How does an antibody grip a patch where greasy side chains and strand backbone lie beside charged loops? It has to cover the nonpolar surface while finding partners for polar groups that would otherwise face water. That is the problem at this site on a glyoxalase-like domain-containing protein from Amycolatopsis sp. CA-230715. Every structure and outcome here is a computer prediction, with no lab measurement behind it.

Target: MMTPNLTIDCADPVRLAEFWREALDYQAGDTPESIVDPEGCGLRLRFQQVPEPKTVKNRMHLDLTDVGGGPGVPLAERTRRVIAKAERLVAAGATVLQVLDPPGMDFYSVVLRDPEGNEFCVK

Starting antibody Fv: VH: QVQLVQSGAEMKKPGSSVKVSCKASGGTFGNDRVDWVRQAPGQGLEWMGGIFFSIGITKYAEKFQGRLTITADRATNTAYMELSSLRFEDTAIYYCARTKYDYFKLEREFYWGQGTLVTVSS VL: DIVMTQSPLSLPVTPGEPASISCRSNQSLPEFDGIIDLNWYLQRPGQSPQVLIYFASKRAPGVPDRFSGSGSGTDFTLKISRVEAEDVGVYYCMQDERNIKTFGPGTKVDIK

A model of the two together, with the target as the first chain:
Amino acid sequence: MMTPNLTIDCADPVRLAEFWREALDYQAGDTPESIVDPEGCGLRLRFQQVPEPKTVKNRMHLDLTDVGGGPGVPLAERTRRVIAKAERLVAAGATVLQVLDPPGMDFYSVVLRDPEGNEFCVK
Amino acid sequence: QVQLVQSGAEMKKPGSSVKVSCKASGGTFGNDRVDWVRQAPGQGLEWMGGIFFSIGITKYAEKFQGRLTITADRATNTAYMELSSLRFEDTAIYYCARTKYDYFKLEREFYWGQGTLVTVSS
Amino acid sequence: DIVMTQSPLSLPVTPGEPASISCRSNQSLPEFDGIIDLNWYLQRPGQSPQVLIYFASKRAPGVPDRFSGSGSGTDFTLKISRVEAEDVGVYYCMQDERNIKTFGPGTKVDIK
């Protein structure tokens, strides 16, 4: 079984690692620029300094999909959990882009940017 | 057709508070952002703060932090601002503005209320 | 905080002639998602503001094509290719980075 790592290019690896450590409930890895799932199930993330800025929308992004607790949890409760997570992430430096709450659909999602403008979803 | 209707003009004394309402009619605010912008007599536009209506997340301009509260009431489809410890320089027209953003189409729609005059005088 | 300035602050115009308004930020405005979150508004006398341009260069629905926006980094321009009488009012630029908005001081456009 292949166990991939994810590298995120950025301007400030330590700051961005701190944000994503909080966002994912991860622990610090071997360096201040890396974070790991303490349960060993999630992707290891490494943050790498690069000189170029982000100028376009990311074509890959993370989805934090377990925030609501899954389809066995009533939508109203999933929604409350997603909102609480979004509030926590905004306090940590995220920016809200859009709330996705289509009528008649059984999901609730918030699209955010991290402190360096990388898009991700909480659902 | 969505319209934004604000509450009527207010006369206030220094040190008091004012609460201004902004109601969407002909539709709902839904998940849109609502911002409050003021304009003192003869002056330009000044952003005060905003709220993402459905989730309640707020942002405030630094100068208003501590005396401005922005809220949303989903049941009445109404956004509010409350400004406390009023001063003479808070005399202004207060506008609410709604922004609808479609992240996938990279499009925005913009709507403004009619403005609410708040006069602070002794 | 990002500070926006505008030039000129007062712009007398002749109908039928072009006009140009400059907006400058004290910090480079970031480009996220292929867009720069820089808007232009017109406030006609006695009215609420209305958006003309958003994302630096995209015309809002119903805005005539004589209005155009351009720029990046710290320098942005609104152009009116042929000024009309209904174009009088105060023009504001506004940036919206990280959900914190800052308006420029405004440019008053009047007929000569």
């Amino acid at each position: 079984m292949m166990t991939p790592n994810l590298t995120i290019d950025c301007a400030d690896p330590v700051r961005l690692a701190e944000f994503w450590r909080e966002a994912l409930d991860y622990q610090a890895g071997d360096t201040p620029e890396s974070i790991v799932d303490p349960e060993g199930c999630g992707l290891r993330l490494r943050f790498q300094q690069v000189p170029e800025p982000k100028t376009v929308k990311n074509r890959m992004h993370l989805d934090l999909t377990d925030v609501g607790g899954g389809p066995g949890v009533p939508l109203a409760e999933r929604t409350r959990r997603v909102i609480a997570k979004a509030e926590r992430l905004v306090a940590a430096g995220a920016t809200v882009l859009q709330v996705l709450d289509p009528p008649g659909m059984d999901f609730y999602s918030v699209v955010l940017r991290d402190p360096e403008g990388n898009e991700f979803c909480v659902k | 057709q969505v319209q934004l209707v604000q509450s009527g003009a207010e006369m206030k004394k220094p040190g008091s508070s004012v609460k201004v309402s902004c109601k969407a009619s002909g539709g709902t605010f839904g998940n849109d952002r609502v911002d409050w912008v003021r304009q003192a007599p003869g002056q330009g536009l000044e952003w005060m703060g905003g709220i993402f209506f459905s989730i309640g997340i707020t942002k405030y301009a630094e100068k208003f932090q501590g005396r401005l509260t922005i809220t949303a009431d989903r049941a009445t489809n109404t956004a509010y601002m409350e400004l406390s410890s009023l001063r003479f320089e808070d005399t202004a027209i207060y506008y609410c503005a709604r922004t609808k953003y479609d992240y996938f189409k990279l499009e925005r729609e913009f709507y403004w209320g009619q403005g609410t005059l708040v006069t602070v005088s002794s | 905080d990002i500070v926006m300035t505008q030039s000129p602050l007062s712009l007398p115009v002749t109908p039928g002639e072009p006009a140009s308004i400059s907006c400058r930020s004290n910090q480079s405005l970031p480009e996220f998602d292929g867009i720069i979150d820089l808007n232009w508004y017109l406030q006609r006398p006695g009215q609420s503001p209305q958006v003309l341009i958003y994302f630096a260069s995209k015309r809002a629905p119903g805005v005539p094509d004589r209005f155009s926006g351009s720029g990046s980094g710290t320098d942005f321009t609104l152009k009116i290719s042929r000024v009309e009488a209904e174009d009088v009012g105060v023009y504001y630029c506004m940036q919206d980075e990280r959900n914190i908005k800052t308006f420029g001081p405004g440019t008053k456009v009047d007929i000569k």

Antibody residues carry HC (heavy chain) or LC (light chain) and are numbered sequentially along each chain; unprefixed residues are the target's. Initially, HC F52, HC I55 and HC I57 gather around V96, HC Y103 lies between K57 and L97, and LC F32 rests on R113.

HC Y103S + LC D33Y + LC N99F is a far poorer predicted binder than the start. It removes the HC ring that meets K57, L97, Q98 and E119 and adds two LC rings. No reliable pose emerges, so contacts cannot assign blame.

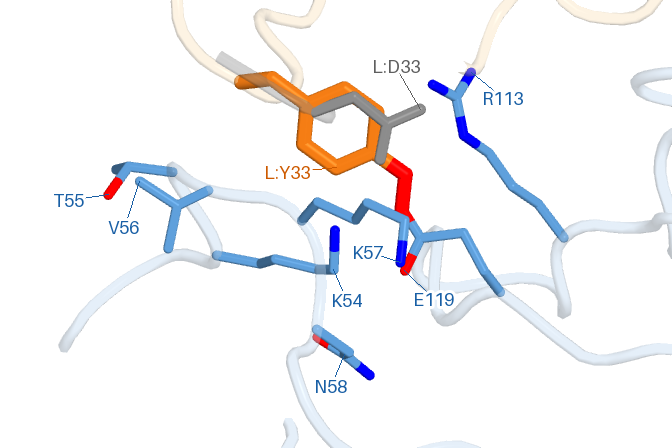
LC D33Y near K57, R113 and E119, with the old side chain gray, the new one orange and target residues blue. Throughout, dashed lines are the polar contacts of just the one model drawn; the text follows the consensus of the predictions, so the two can differ.

With HC N31Q + HC I55L + HC Y103W, computed binding goes up, making this the current lead. The longer HC Q31 reaches beyond V99 to L100 and hydrogen-bonds to the D101 backbone. HC L55 adds V110 to its hydrophobic neighbors, HC W103 keeps the tyrosine's contacts, and HC S54 gains a hydrogen bond to Y108. Any of the mutations could be responsible.

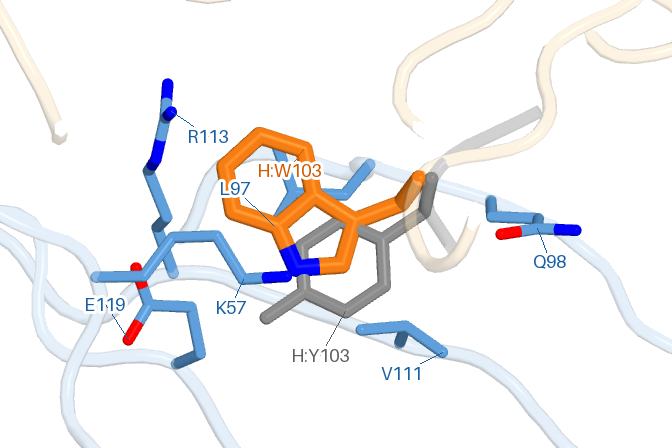
HC Y103W among K57, L97, Q98 and E119.

HC S54L + HC D102E + HC F104G sends computed binding sharply down. Leucine cannot make serine's hydrogen bond to Y108, and glycine has no ring to lay on V111. Both are only suspects, since the mutant cannot be placed with confidence.

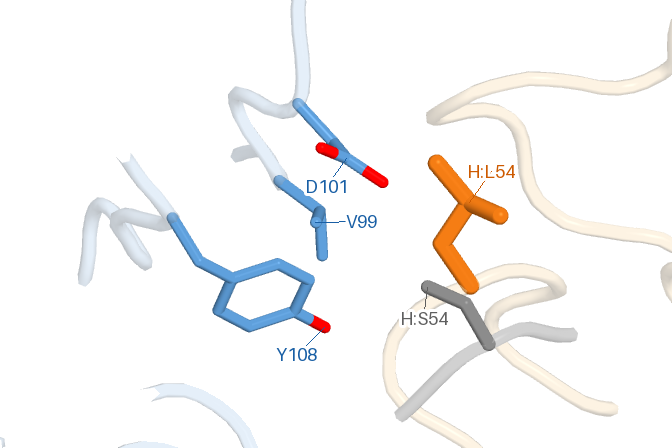
HC S54L beside V99, D101 and Y108.

HC F52R + HC S54R + HC L55I is predicted to bind much more weakly, and its pose is uncertain. The start already accommodates HC I55, so the likelier trouble is two long, charged arginines facing V96 and Y108.

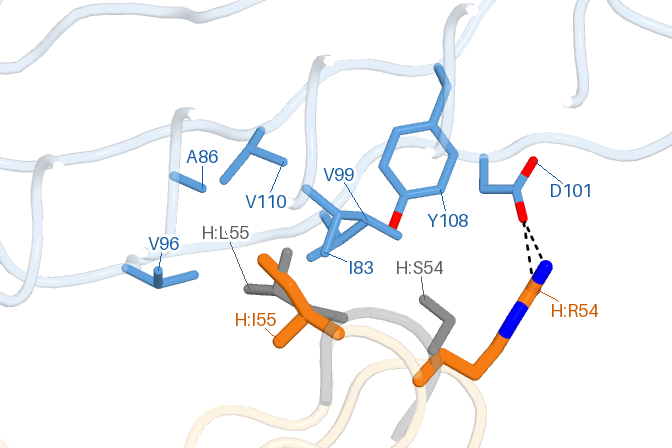
HC L55I and HC S54R with I83, V96, V99 and Y108.

HC F52Y alone is inferior by the score. The ring stays on V96 and its new hydroxyl bonds to that residue's backbone, but among other shifts HC F104 leaves V111. The bond may not repay the cost of stripping water from a hydroxyl.

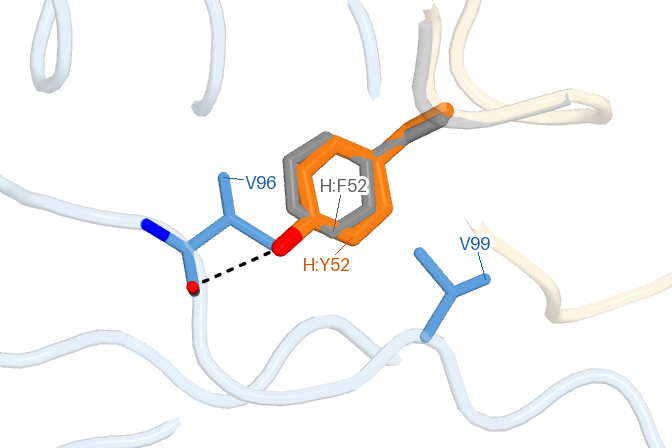
HC F52Y next to V96 and V99.

HC D102E lowers computed binding. Both acids merely graze Q98, so the contacts leave the cost of the extra methylene unexplained.

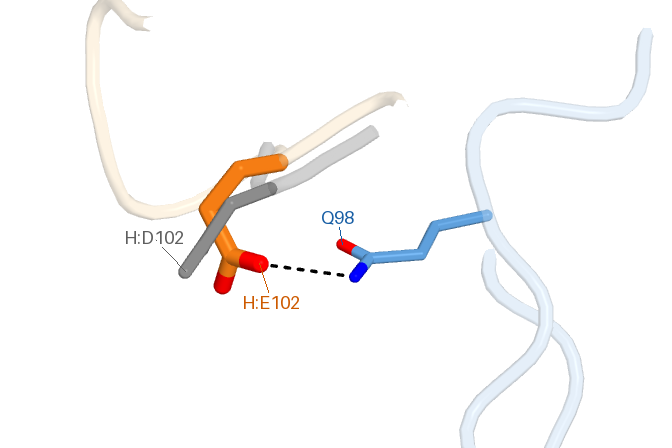
HC D102E alongside Q98.

HC S54A + LC F32S + LC N99D is far inferior by the score. HC A54 loses the Y108 hydrogen bond, LC S32 gives up the ring's packing against K54, R113 and G117, and LC D99 drops the bond to the V96 backbone, plausibly because aspartate lacks asparagine's donor group. The individual costs cannot be separated.

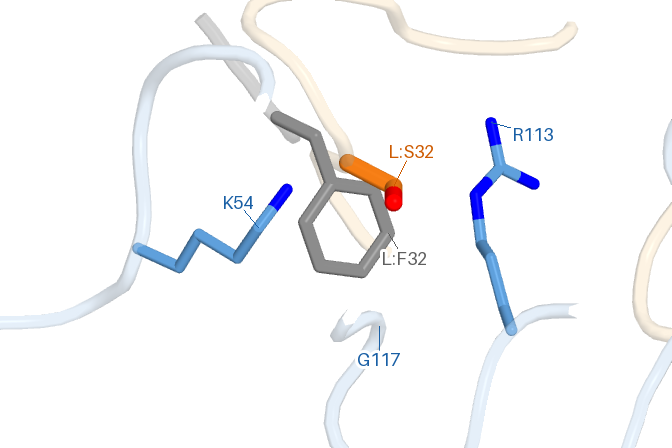
LC F32S near K54, R113 and G117, with the old binder overlaid on the new pose.

With HC S54M + HC K59I + HC F104S, computed binding falls steeply. The mutant lacks both the hydroxyl that bonds to Y108 and the ring that covers V111, which probably matter more than the faint touch of HC K59 on V90. Its pose is too uncertain to confirm this.

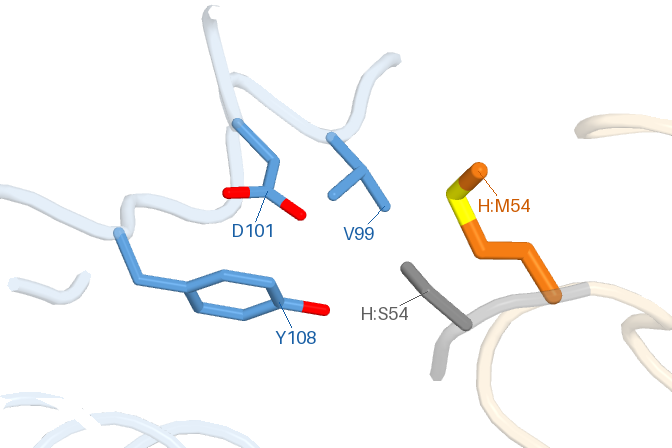
HC S54M near V99, D101 and Y108.

HC G30N + LC F32L is predicted to bind much more tightly and becomes the current lead. HC N30 touches D101, where glycine had no lasting contact, while the smaller LC L32 keeps only R113. Elsewhere, HC W103 gains H61 and a backbone hydrogen bond to K57, and HC Y101 settles onto L97. The benefit may come from this wider reseating, though neither mutation is tested alone.

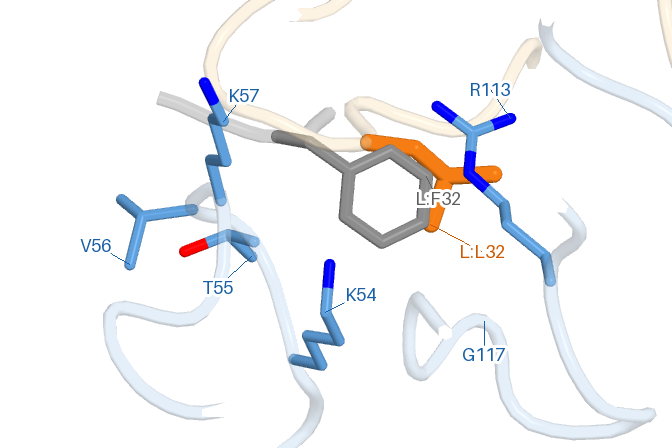
LC F32L with K54, R113 and G117.

For HC Y101F + HC F104H + LC N99Q, computed binding goes down. HC F101 and LC Q99 preserve their predecessors' contacts, whereas the more polar HC H104 no longer sits firmly against Q98 and L100. That lost packing is a plausible cause.

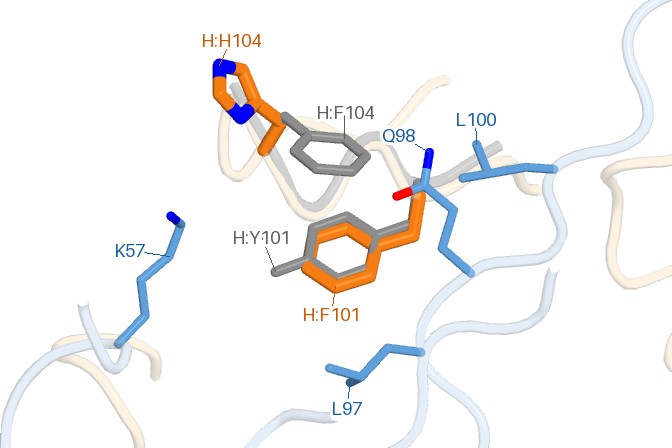
HC Y101F and HC F104H near L97, Q98 and L100.

HC W103H + LC E31F + LC G34Y makes a poorer predicted binder. The smaller HC H103 loses H61 and the backbone bond to K57, and LC F31 finds no stable partner. LC Y34 spreads along the K54 to K57 loop and bonds to E119, but sacrifices glycine's backbone pairing with T55. Its new contacts apparently fail to offset the losses.

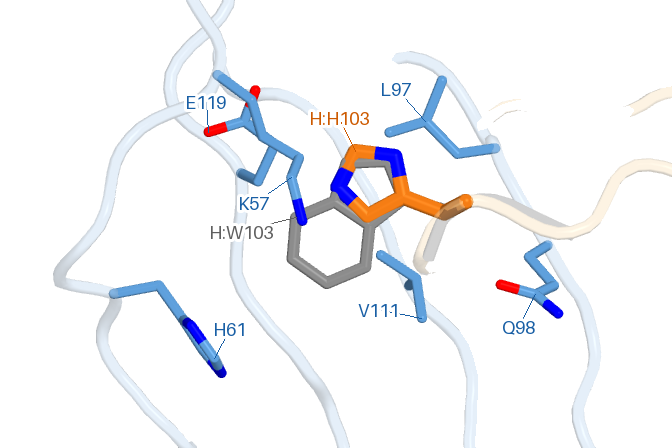
HC W103H amid K57, H61, L97 and V111.

LC I35H is superior by the score and is carried forward as the current lead. Neither side chain holds a contact with the target, so the effect is probably indirect, perhaps through loop shape. Nearby LC L32 gains G117 and a backbone hydrogen bond to K54, while HC L106 reaches K57.

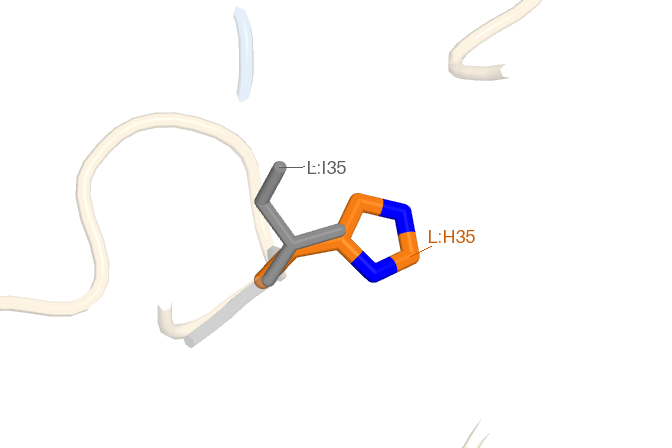
LC I35H, with no target residue close enough to draw.

LC D33Y is predicted to bind more weakly. Tyrosine adds packing against L97 and E119 but replaces aspartate's salt bridge to R113 with a hydrogen bond, and HC N30 loses D101. Charge seems to matter more here than covered area.

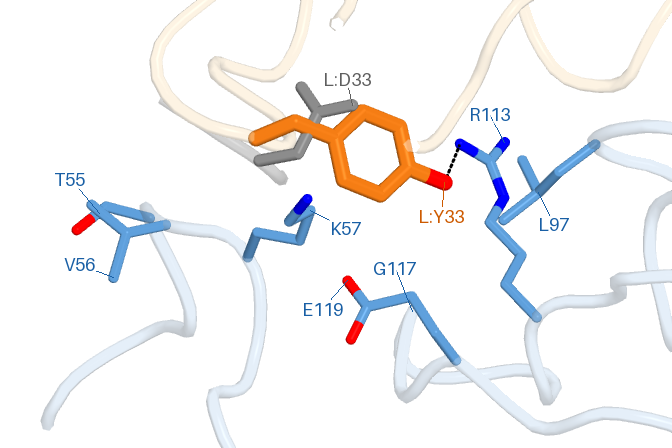
LC D33Y facing K57, L97, R113 and E119.

Computed binding drops with LC N99V. Valine only brushes T95 and cannot reproduce the amide's hydrogen bond to the V96 backbone, which suggests that this bond is useful.

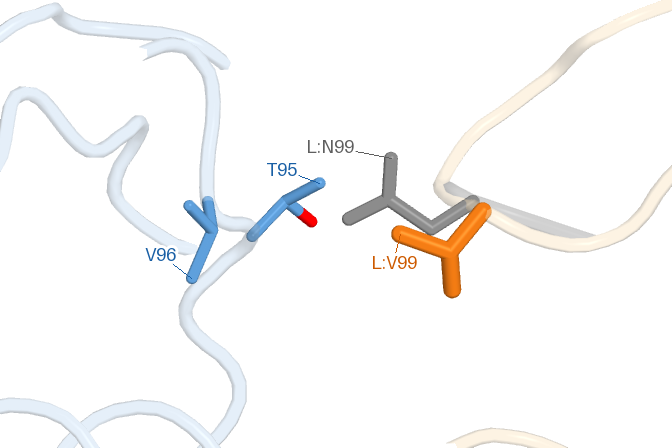
LC N99V beside T95 and V96.

HC L55M + HC Y101V + LC G34S is a much poorer predicted binder. HC M55 loses Y108, HC V101 keeps its backbone bond to Q98 but leaves L97, and LC S34 no longer pairs with T55. Since tyrosine also breaks that pairing, the loop may need glycine's backbone freedom.

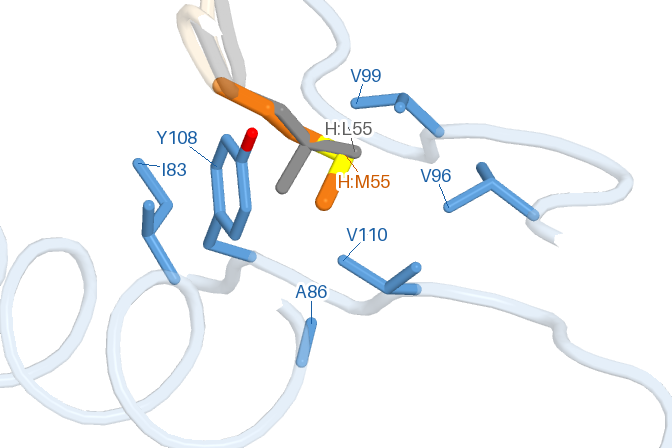
HC L55M among I83, V96, V99, Y108 and V110.

The best design overall carries HC G30N + HC N31Q + HC I55L + HC Y103W + LC F32L + LC I35H. It is a far better predicted binder than the start, with a confidently modelled interface.

Final sequence: VH: QVQLVQSGAEMKKPGSSVKVSCKASGGTFNQDRVDWVRQAPGQGLEWMGGIFFSLGITKYAEKFQGRLTITADRATNTAYMELSSLRFEDTAIYYCARTKYDWFKLEREFYWGQGTLVTVSS VL: DIVMTQSPLSLPVTPGEPASISCRSNQSLPELDGHIDLNWYLQRPGQSPQVLIYFASKRAPGVPDRFSGSGSGTDFTLKISRVEAEDVGVYYCMQDERNIKTFGPGTKVDIK

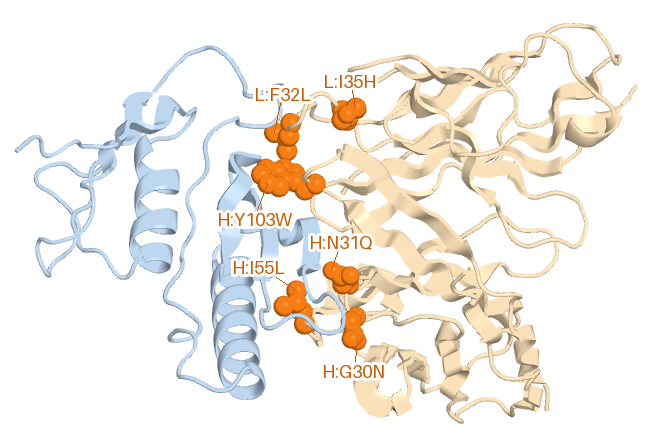
The final complex, with the target pale blue, the antibody pale orange and side chains changed from the start as orange spheres.

The predictions favor a hydrophobic center: HC F52 and HC L55 around V96, HC I57 against the helix, and aromatic rings at HC 101, 103 and 104 along L97 to L100, with HC W103 also reaching K57 and H61. Around it they favor well-matched polar groups: HC N30 and HC Q31 at D101, the small HC S54 hydroxyl at Y108, an acid at LC 33 for R113, and an amide at LC 99 for the V96 backbone. The preferred LC loop holds leucine at 32, glycine at 34 and histidine at 35.

Single mutations argue against adding a hydroxyl to HC F52, lengthening HC D102, or trading LC D33 and LC N99 for greasier residues. Grouped mutations suggest, less firmly, avoiding new charges near V96, replacements for HC S54 or LC G34, and smaller side chains in place of the central aromatic rings.